# A nanobody against an mRNA interferase

The target is an mRNA interferase from the Bacteroidota/Chlorobiota group: MKSKTIEIKQGDICLVDFNPTLSDEIKKIRPAIIINGDFAIGLDLKIVAPITTWKNDFEKIWWLYKLVPNKQNGLNVKSAVNCYQIRCISIERIVRKLGNESKELEEIIATAQNCIEIV

The starting binder is a nanobody: QVQLQESGGGLVQAGGSLRLSCAGSGRSISTLDMAWFRQAPGKEREFVSSIDSTGTDTVYRDSVKGRFTIARDNAANAVYLQMNSLKPEDTAVYYCAAYDLNTYELYWGQGTQVTVSS

Predicted complex (target, then binder):
Amino acid sequence: MKSKTIEIKQGDICLVDFNPTLSDEIKKIRPAIIINGDFAIGLDLKIVAPITTWKNDFEKIWWLYKLVPNKQNGLNVKSAVNCYQIRCISIERIVRKLGNESKELEEIIATAQNCIEIV
Amino acid sequence: QVQLQESGGGLVQAGGSLRLSCAGSGRSISTLDMAWFRQAPGKEREFVSSIDSTGTDTVYRDSVKGRFTIARDNAANAVYLQMNSLKPEDTAVYYCAAYDLNTYELYWGQGTQVTVSS
Repeated sequence: MKSKTIEIKQGDICLVDFNPTLSDEIKKIRPAIIINGDFAIGLDLKIVAPITTWKNDFEKIWWLYKLVPNKQNGLNVKSAVNCYQIRCISIERIVRKLGNESKELEEIIATAQNCIEIV
Repeated sequence: QVQLQESGGGLVQAGGSLRLSCAGSGRSISTLDMAWFRQAPGKEREFVSSIDSTGTDTVYRDSVKGRFTIARDNAANAVYLQMNSLKPEDTAVYYCAAYDLNTYELYWGQGTQVTVSS
């Protein structure tokens, strides 16, 4: 029997319940990638970028980062990391861990950083 | 595509036990992640427990850990929640949910009421 005592780390891809925005969209449980650093700050909060299925129209959208599914990241379909819609969430919103994305993590974080760059 | 029907709710005294069942129909649940959520009056729906399609990855909200056990029986096309040592704060409508990692589609049951009296 596994529990939430398993430590969630940067790059983990988790299934997340994004309530209360779910009150308008009952179906808002989505994968998300943990992007905050693994700091020991005593808070049960994570910064995440949500993940949706890939659509060809996303190719021209620079803040949607393409992820190819594999065994390590735990995704089953080609997906988009929405680096613009970053959200701070309580760990209580995490349904379960799906896997970990280490290979593309640096590029995903760089894409998210670009969304808040001074222009 | 999948319909979910919960059963097993009811009124129980504090310290008692209930077993909730969630029957799937229209499609096999064997490839779906399954979860239980609950919602008390005037509160947001909250996660209770989940089990992956293989039955090996289970997760529990901290407040129910050690008291609740999720299990699945793919041959029966069903998921269960064994609830022991029930407390009044466990009073809620309990919802079964299914999540398809191939389509990101989410399916909900209609809920079953659990009431724990002091």

The site lies mainly on target strands and neighbouring loops. The binder's CDR3 covers target L15, I29 and L98 and reaches a patch around P31, T52, T53 and V77. CDR1 and CDR2 gather around target V95 and R96, with binder D33 and D57 forming salt bridges to the arginine. Residues are numbered sequentially along each chain, without an antibody numbering scheme.

All structures and effects come from comparing predicted complexes; none is measured. Each candidate is built on the working design, the best found up to that point, and judged against it.

## The CDR3 flank and CDR1

In the L106S variant, the predicted interaction with the target is preserved. The CDR3 leucine rests against target K27 and I29, whereas serine only grazes K28 and I29. Elsewhere, binder E44 gains a salt bridge to target R93 and binder W108 reaches I29. The leucine appears dispensable, but with no gain the working design stays as it is.

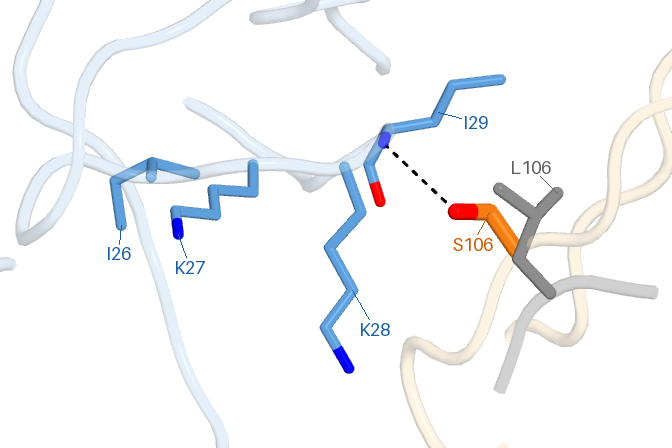
L106S beside target I26, K27, K28 and I29, with the old side chain gray, the new one orange and target residues blue. The close-ups each come from a single predicted structure, whose polar contacts are dashed; a bond that most other predictions lack is treated as absent in the text.

Set against the working design, D33W is predicted to bind less well. The CDR1 aspartate pairs with target R96, and a bulky, neutral indole cannot replace that salt bridge. The candidate has no reliable modelled placement, so lost charge and crowding are both possible causes.

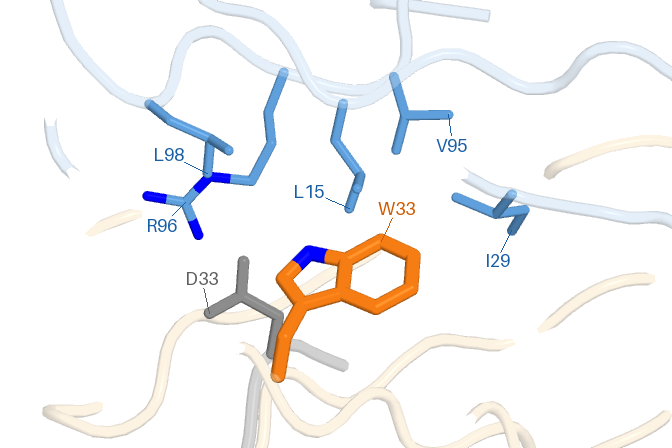
D33W with target L15, I29, V95, R96 and L98.

## The central residues of CDR3

The Y104L variant is expected to bind less strongly. The binder's tyrosine spreads over target P31, T52, T53 and V77 and hydrogen-bonds to S79. Leucine keeps only P31 and V77, and binder L106 and W108 lose contacts too. A branched aliphatic group seems to cover this broad patch less well than a ring.

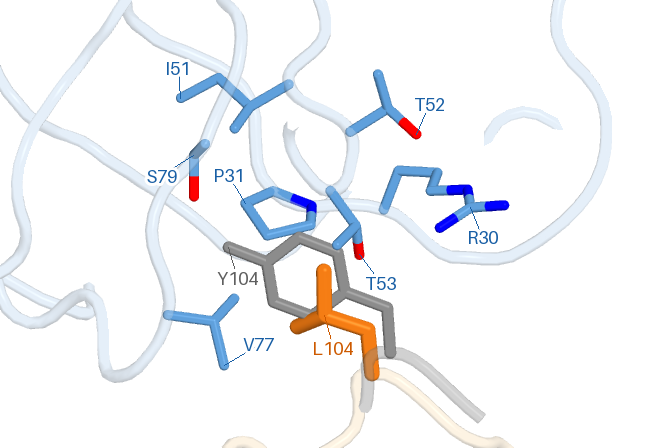
Y104L with target P31, I51, T52, T53, V77 and S79.

Following Y99N and Y104G together, the complex shows greatly impaired predicted binding. Binder Y99 ordinarily lies against target L15 and I29 and hydrogen-bonds to the I29 backbone. The candidate removes this ring and the one over P31, and no dependable pose emerges. The loss cannot be apportioned between the edits.

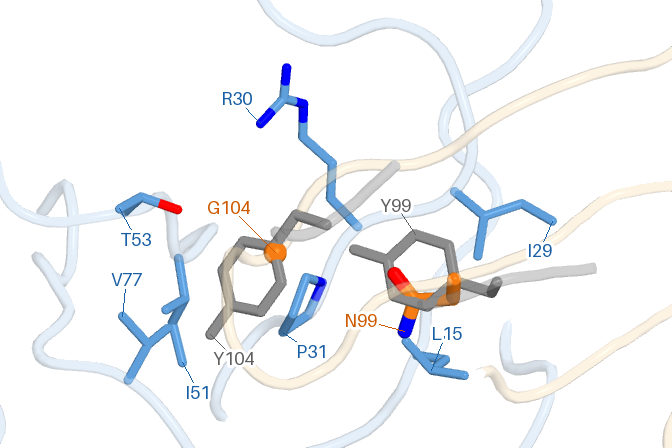
Y99N and Y104G with target L15, I29, P31, T53 and V77.

In the Y99D variant, the computed interaction is severely weakened. The binder cannot be placed with confidence, but the chemistry suggests a reason. A short, charged group, costly to strip of water, replaces the ring that covered hydrophobic target L15 and I29.

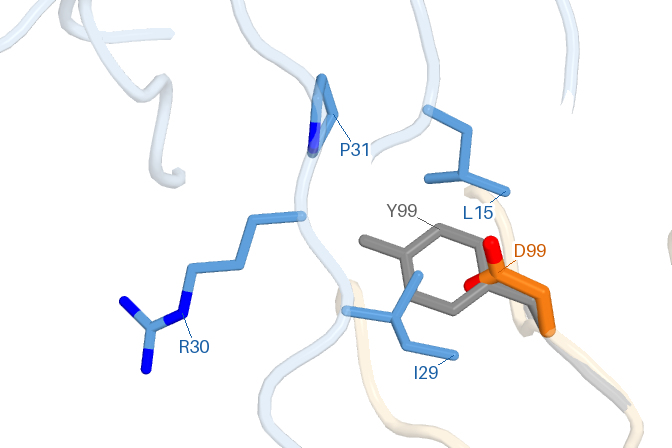
Y99D laid onto the earlier design's pose, with target L15, I29, R30 and P31.

Compared with the working design, L101Y is far inferior in predicted binding. The binder's leucine makes a nonpolar contact with target L98. Tyrosine is longer and more rigid and may not fit there, although the modelled pose is too uncertain to show a clash.

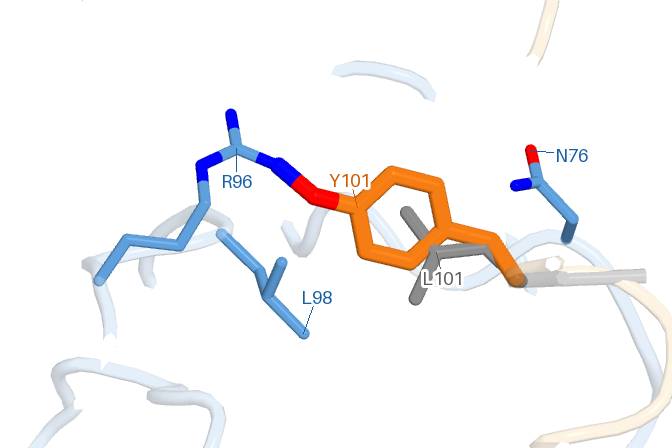
L101Y with target N76, R96 and L98.

The Y99F variant is predicted to bind more strongly. Phenylalanine keeps the contacts with target L15 and I29 while giving up the backbone hydrogen bond. Binder Y104 now also reaches target I51, and binder W108 reaches I29. The ring evidently matters more than its hydroxyl, whose removal may let neighbouring residues settle closer. Y99F enters the working design.

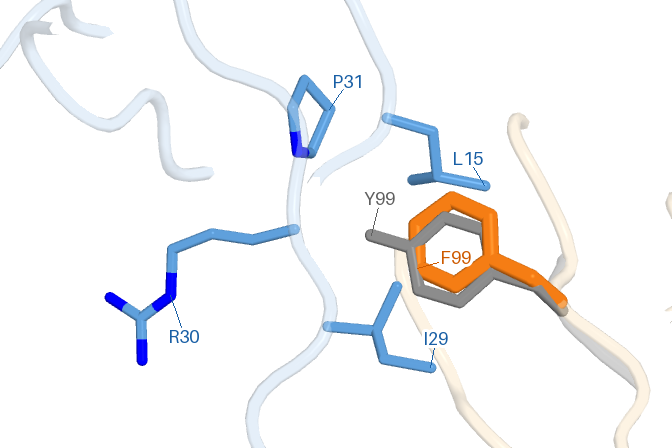
Y99F with target L15, I29, R30 and P31.

Following F99P and L101W, modelled binding is heavily impaired. Proline removes the ring from target L15 and I29 and constrains the CDR3 backbone, while tryptophan adds bulk where leucine met target L98. Either could be responsible, and there is no trustworthy pose to distinguish them.

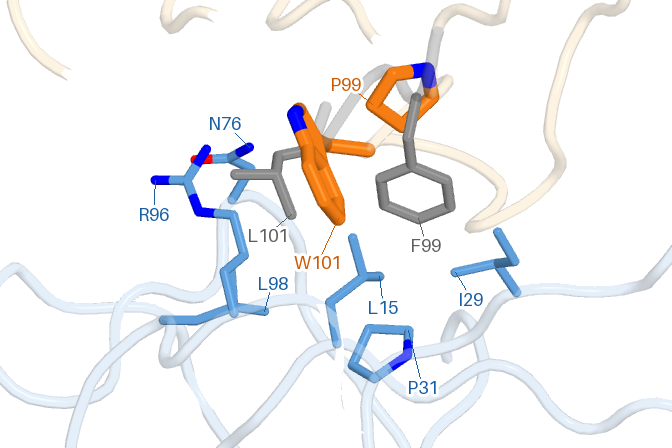
F99P and L101W with target L15, I29, P31, R96 and L98.

## The R96 region and the CDR3 contacts

In the variant combining S50Y and D52E, the predicted interaction is weakened. In CDR2, tyrosine trades the serine's hydrogen bond to the target V95 backbone for contacts with L15, V95 and R96, and glutamate adds a salt bridge to R96. However, binder D57 loses its own bridge to R96, and framework F37 and R45 lose target D17 and N19. The larger pair may gain contacts by displacing others.

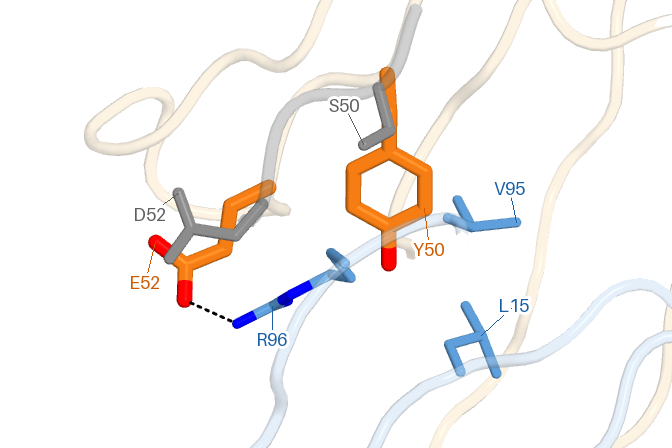
S50Y and D52E with target L15, V95 and R96.

Set against the working design, D33E with Y104Q is computed to be inferior. Glutamate keeps the salt bridge to target R96 but loses the aspartate's packing against it. Glutamine hydrogen-bonds to target S79 and the T53 backbone, yet gives up I51 and T52, while binder F99 shifts from target I29 to P31. Retaining polar bonds seems insufficient, though neither edit is isolated.

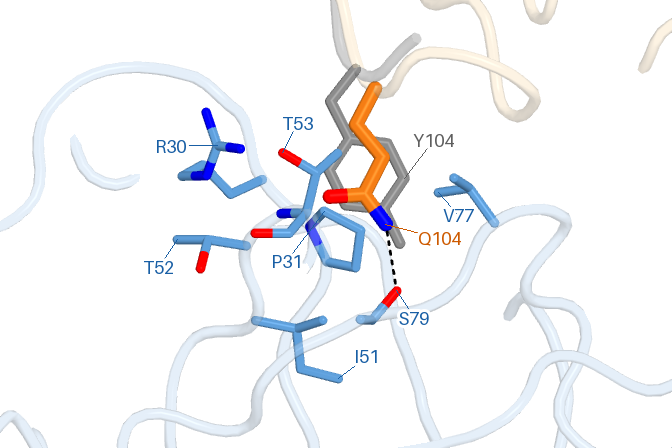
Y104Q with target P31, I51, T52, T53, V77 and S79.

The variant with V59N and L106E is expected to bind more strongly. Asparagine in CDR2 only brushes target V95 and R96, where valine made fuller contact. Glutamate in CDR3 exchanges the leucine's packing against target I29 for a backbone hydrogen bond to it, and lies along K28. That bond, near a positive lysine, is a plausible source of the gain, but the edits are tested only as a pair. Both join the working design.

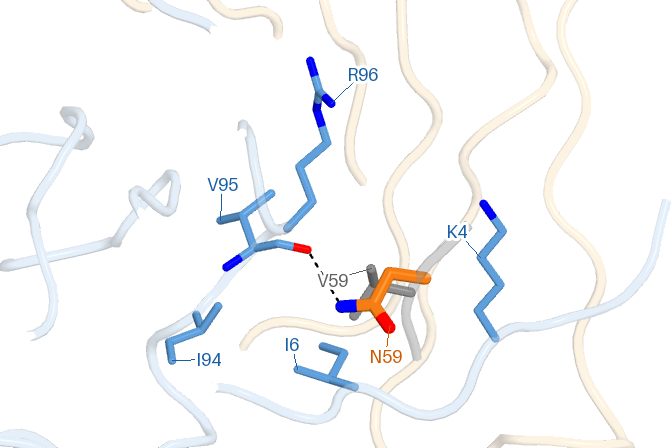
V59N with target K4, I6, I94, V95 and R96.

Following N59H and Y104L, the complex shows impaired predicted binding. Histidine makes contact with target I6 and R96, more than the asparagine manages. Leucine, however, loses target I51, T53 and the S79 hydrogen bond. This echoes the earlier result for Y104L alone, though histidine's share is unknown.

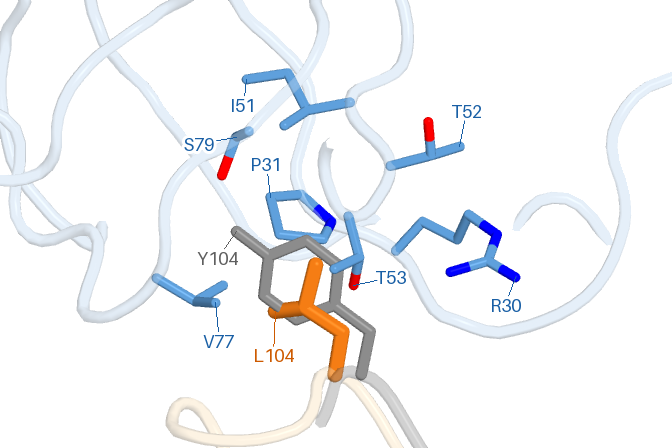
Y104L with target P31, I51, T52, T53, V77 and S79.

In the variant with S50V and N59V, the modelled interaction is strengthened. Binder V50 gives up the serine's hydrogen bond to the target V95 backbone and fits against V95 and R96, while the restored binder V59 again meets R96. Compact nonpolar groups plausibly suit the target's valine and the aliphatic stem of its arginine. The working design takes both edits, which share the credit.

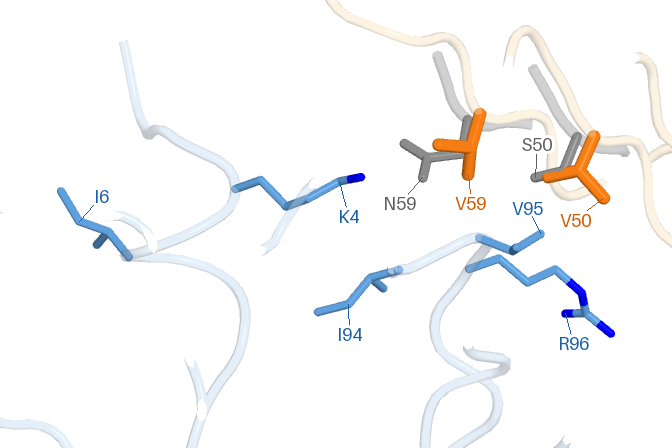
S50V and N59V with target I6, I94, V95 and R96.

## The aromatic rings of CDR3

Against the working design, Y104F is indistinguishable in predicted binding. Phenylalanine covers the same target residues, P31, I51, T52, T53 and V77, without the hydrogen bond to S79. Taken with the leucine result, this suggests that the ring's coverage is what counts. The working design keeps tyrosine.

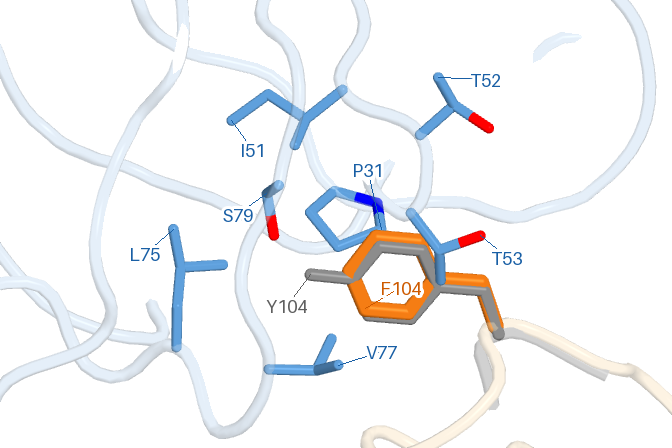
Y104F with target P31, I51, T52, T53, V77 and S79.

The F99H variant is predicted to bind about as strongly. Histidine holds target L15 and I29 and restores a hydrogen bond to the I29 backbone, perhaps offsetting its greater polarity. A flat ring seems to be the shared requirement here. Phenylalanine stays.

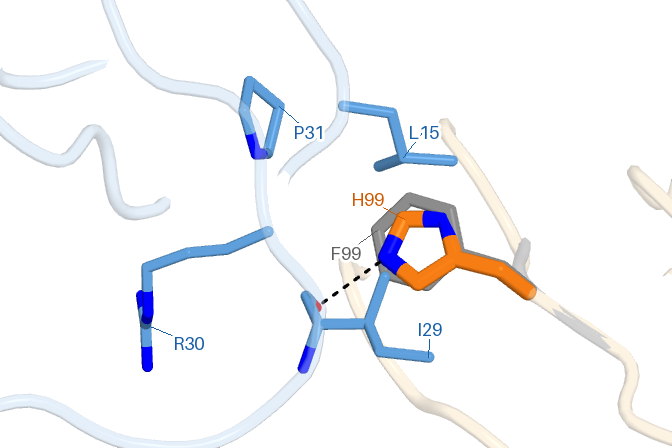
F99H with target L15, I29, R30 and P31.

## The V95–R96 strand and the P31 patch

Following V59A, predicted binding is essentially unchanged. Alanine loses the valine's contact with target R96 and only skims V95. This position therefore seems to contribute little, which hints that S50V drove the earlier paired gain. Valine is retained.

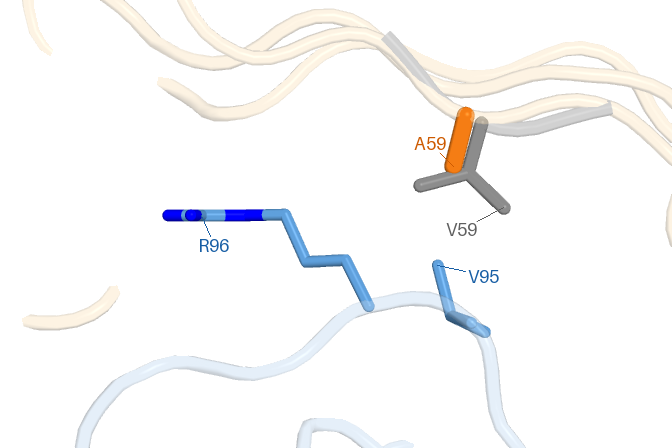
V59A with target V95 and R96.

In the V50F variant, the computed interaction is greatly weakened. Phenylalanine meets target V95 and R96 just as valine does, so the contacts alone do not explain the loss. Limited room is a reasonable inference, consistent with the poorer candidate that carried tyrosine here.

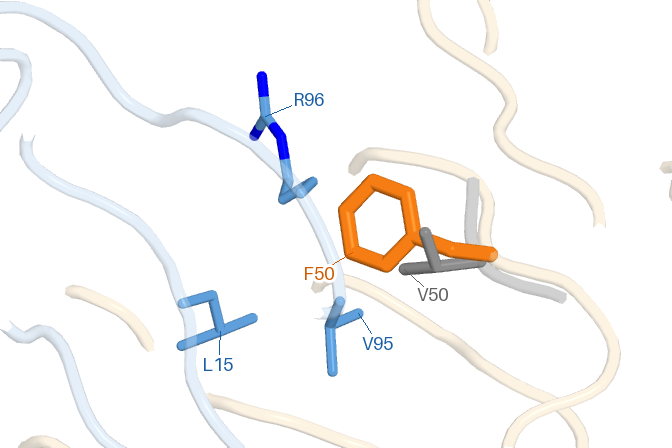
V50F with target L15, V95 and R96.

Compared with the working design, D52S shows no clear difference in predicted binding. Both aspartate and serine make only glancing contact with target R96. This charge appears unnecessary, perhaps because binder D33 and D57 already pair with the arginine. The edit is not adopted.

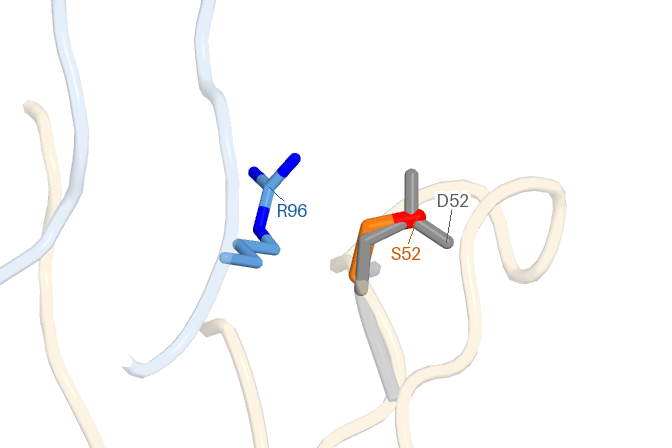
D52S with target R96.

The variant with D33Y and Y104L is expected to bind far less strongly. It removes both a carboxylate that pairs with target R96 and the ring over the P31 patch, and the model finds no convincing placement. Changes at each position have already been unfavorable alone, so both may contribute.

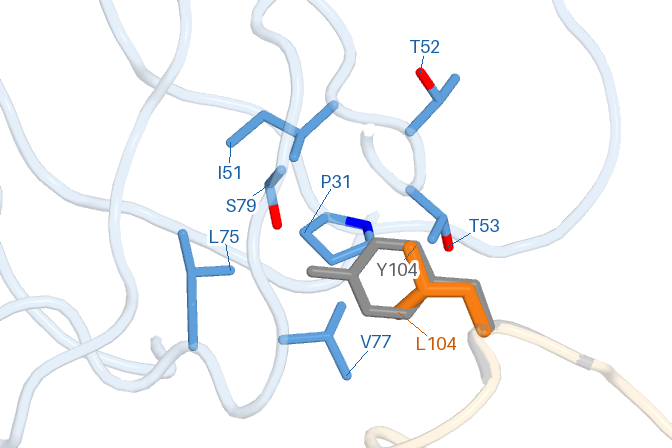
Y104L with target P31, I51, T52, T53, V77 and S79.

## What the target asks of a binder

The best design overall carries S50V, Y99F and L106E, with position 59 back at its original valine. Its interface is modelled with confidence, and its predicted binding is far better than that of the start.

Its sequence is: QVQLQESGGGLVQAGGSLRLSCAGSGRSISTLDMAWFRQAPGKEREFVSVIDSTGTDTVYRDSVKGRFTIARDNAANAVYLQMNSLKPEDTAVYYCAAFDLNTYEEYWGQGTQVTVSS

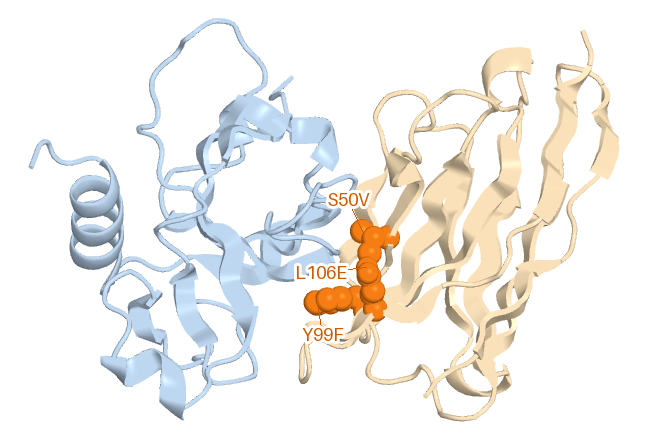
The whole final complex, with the target pale blue, the binder pale orange and the side chains that differ from the start as orange spheres.

The predictions favor two flat rings in CDR3. At binder position 99, phenylalanine or histidine covers target L15 and I29. At 104, tyrosine or phenylalanine spans target P31, I51, T52, T53 and V77. Neither ring needs a hydroxyl. Between them, leucine at 101 suits target L98.

Around target R96, the favored arrangement keeps binder D33 and D57 as salt-bridge partners, although D57 is never edited. A compact nonpolar residue at 50, against target V95, and a glutamate at 106, bonded to the target I29 backbone, also belong to the best design, each supported as part of a paired edit. Binder positions 52 and 59 tolerate smaller side chains.

The predictions argue against aromatic bulk at binder positions 33, 50 and 101, against aspartate at 99, and against trading the ring at 104 for leucine. Extra hydrogen bonds or salt bridges appear to offer little when they come at the expense of existing contacts.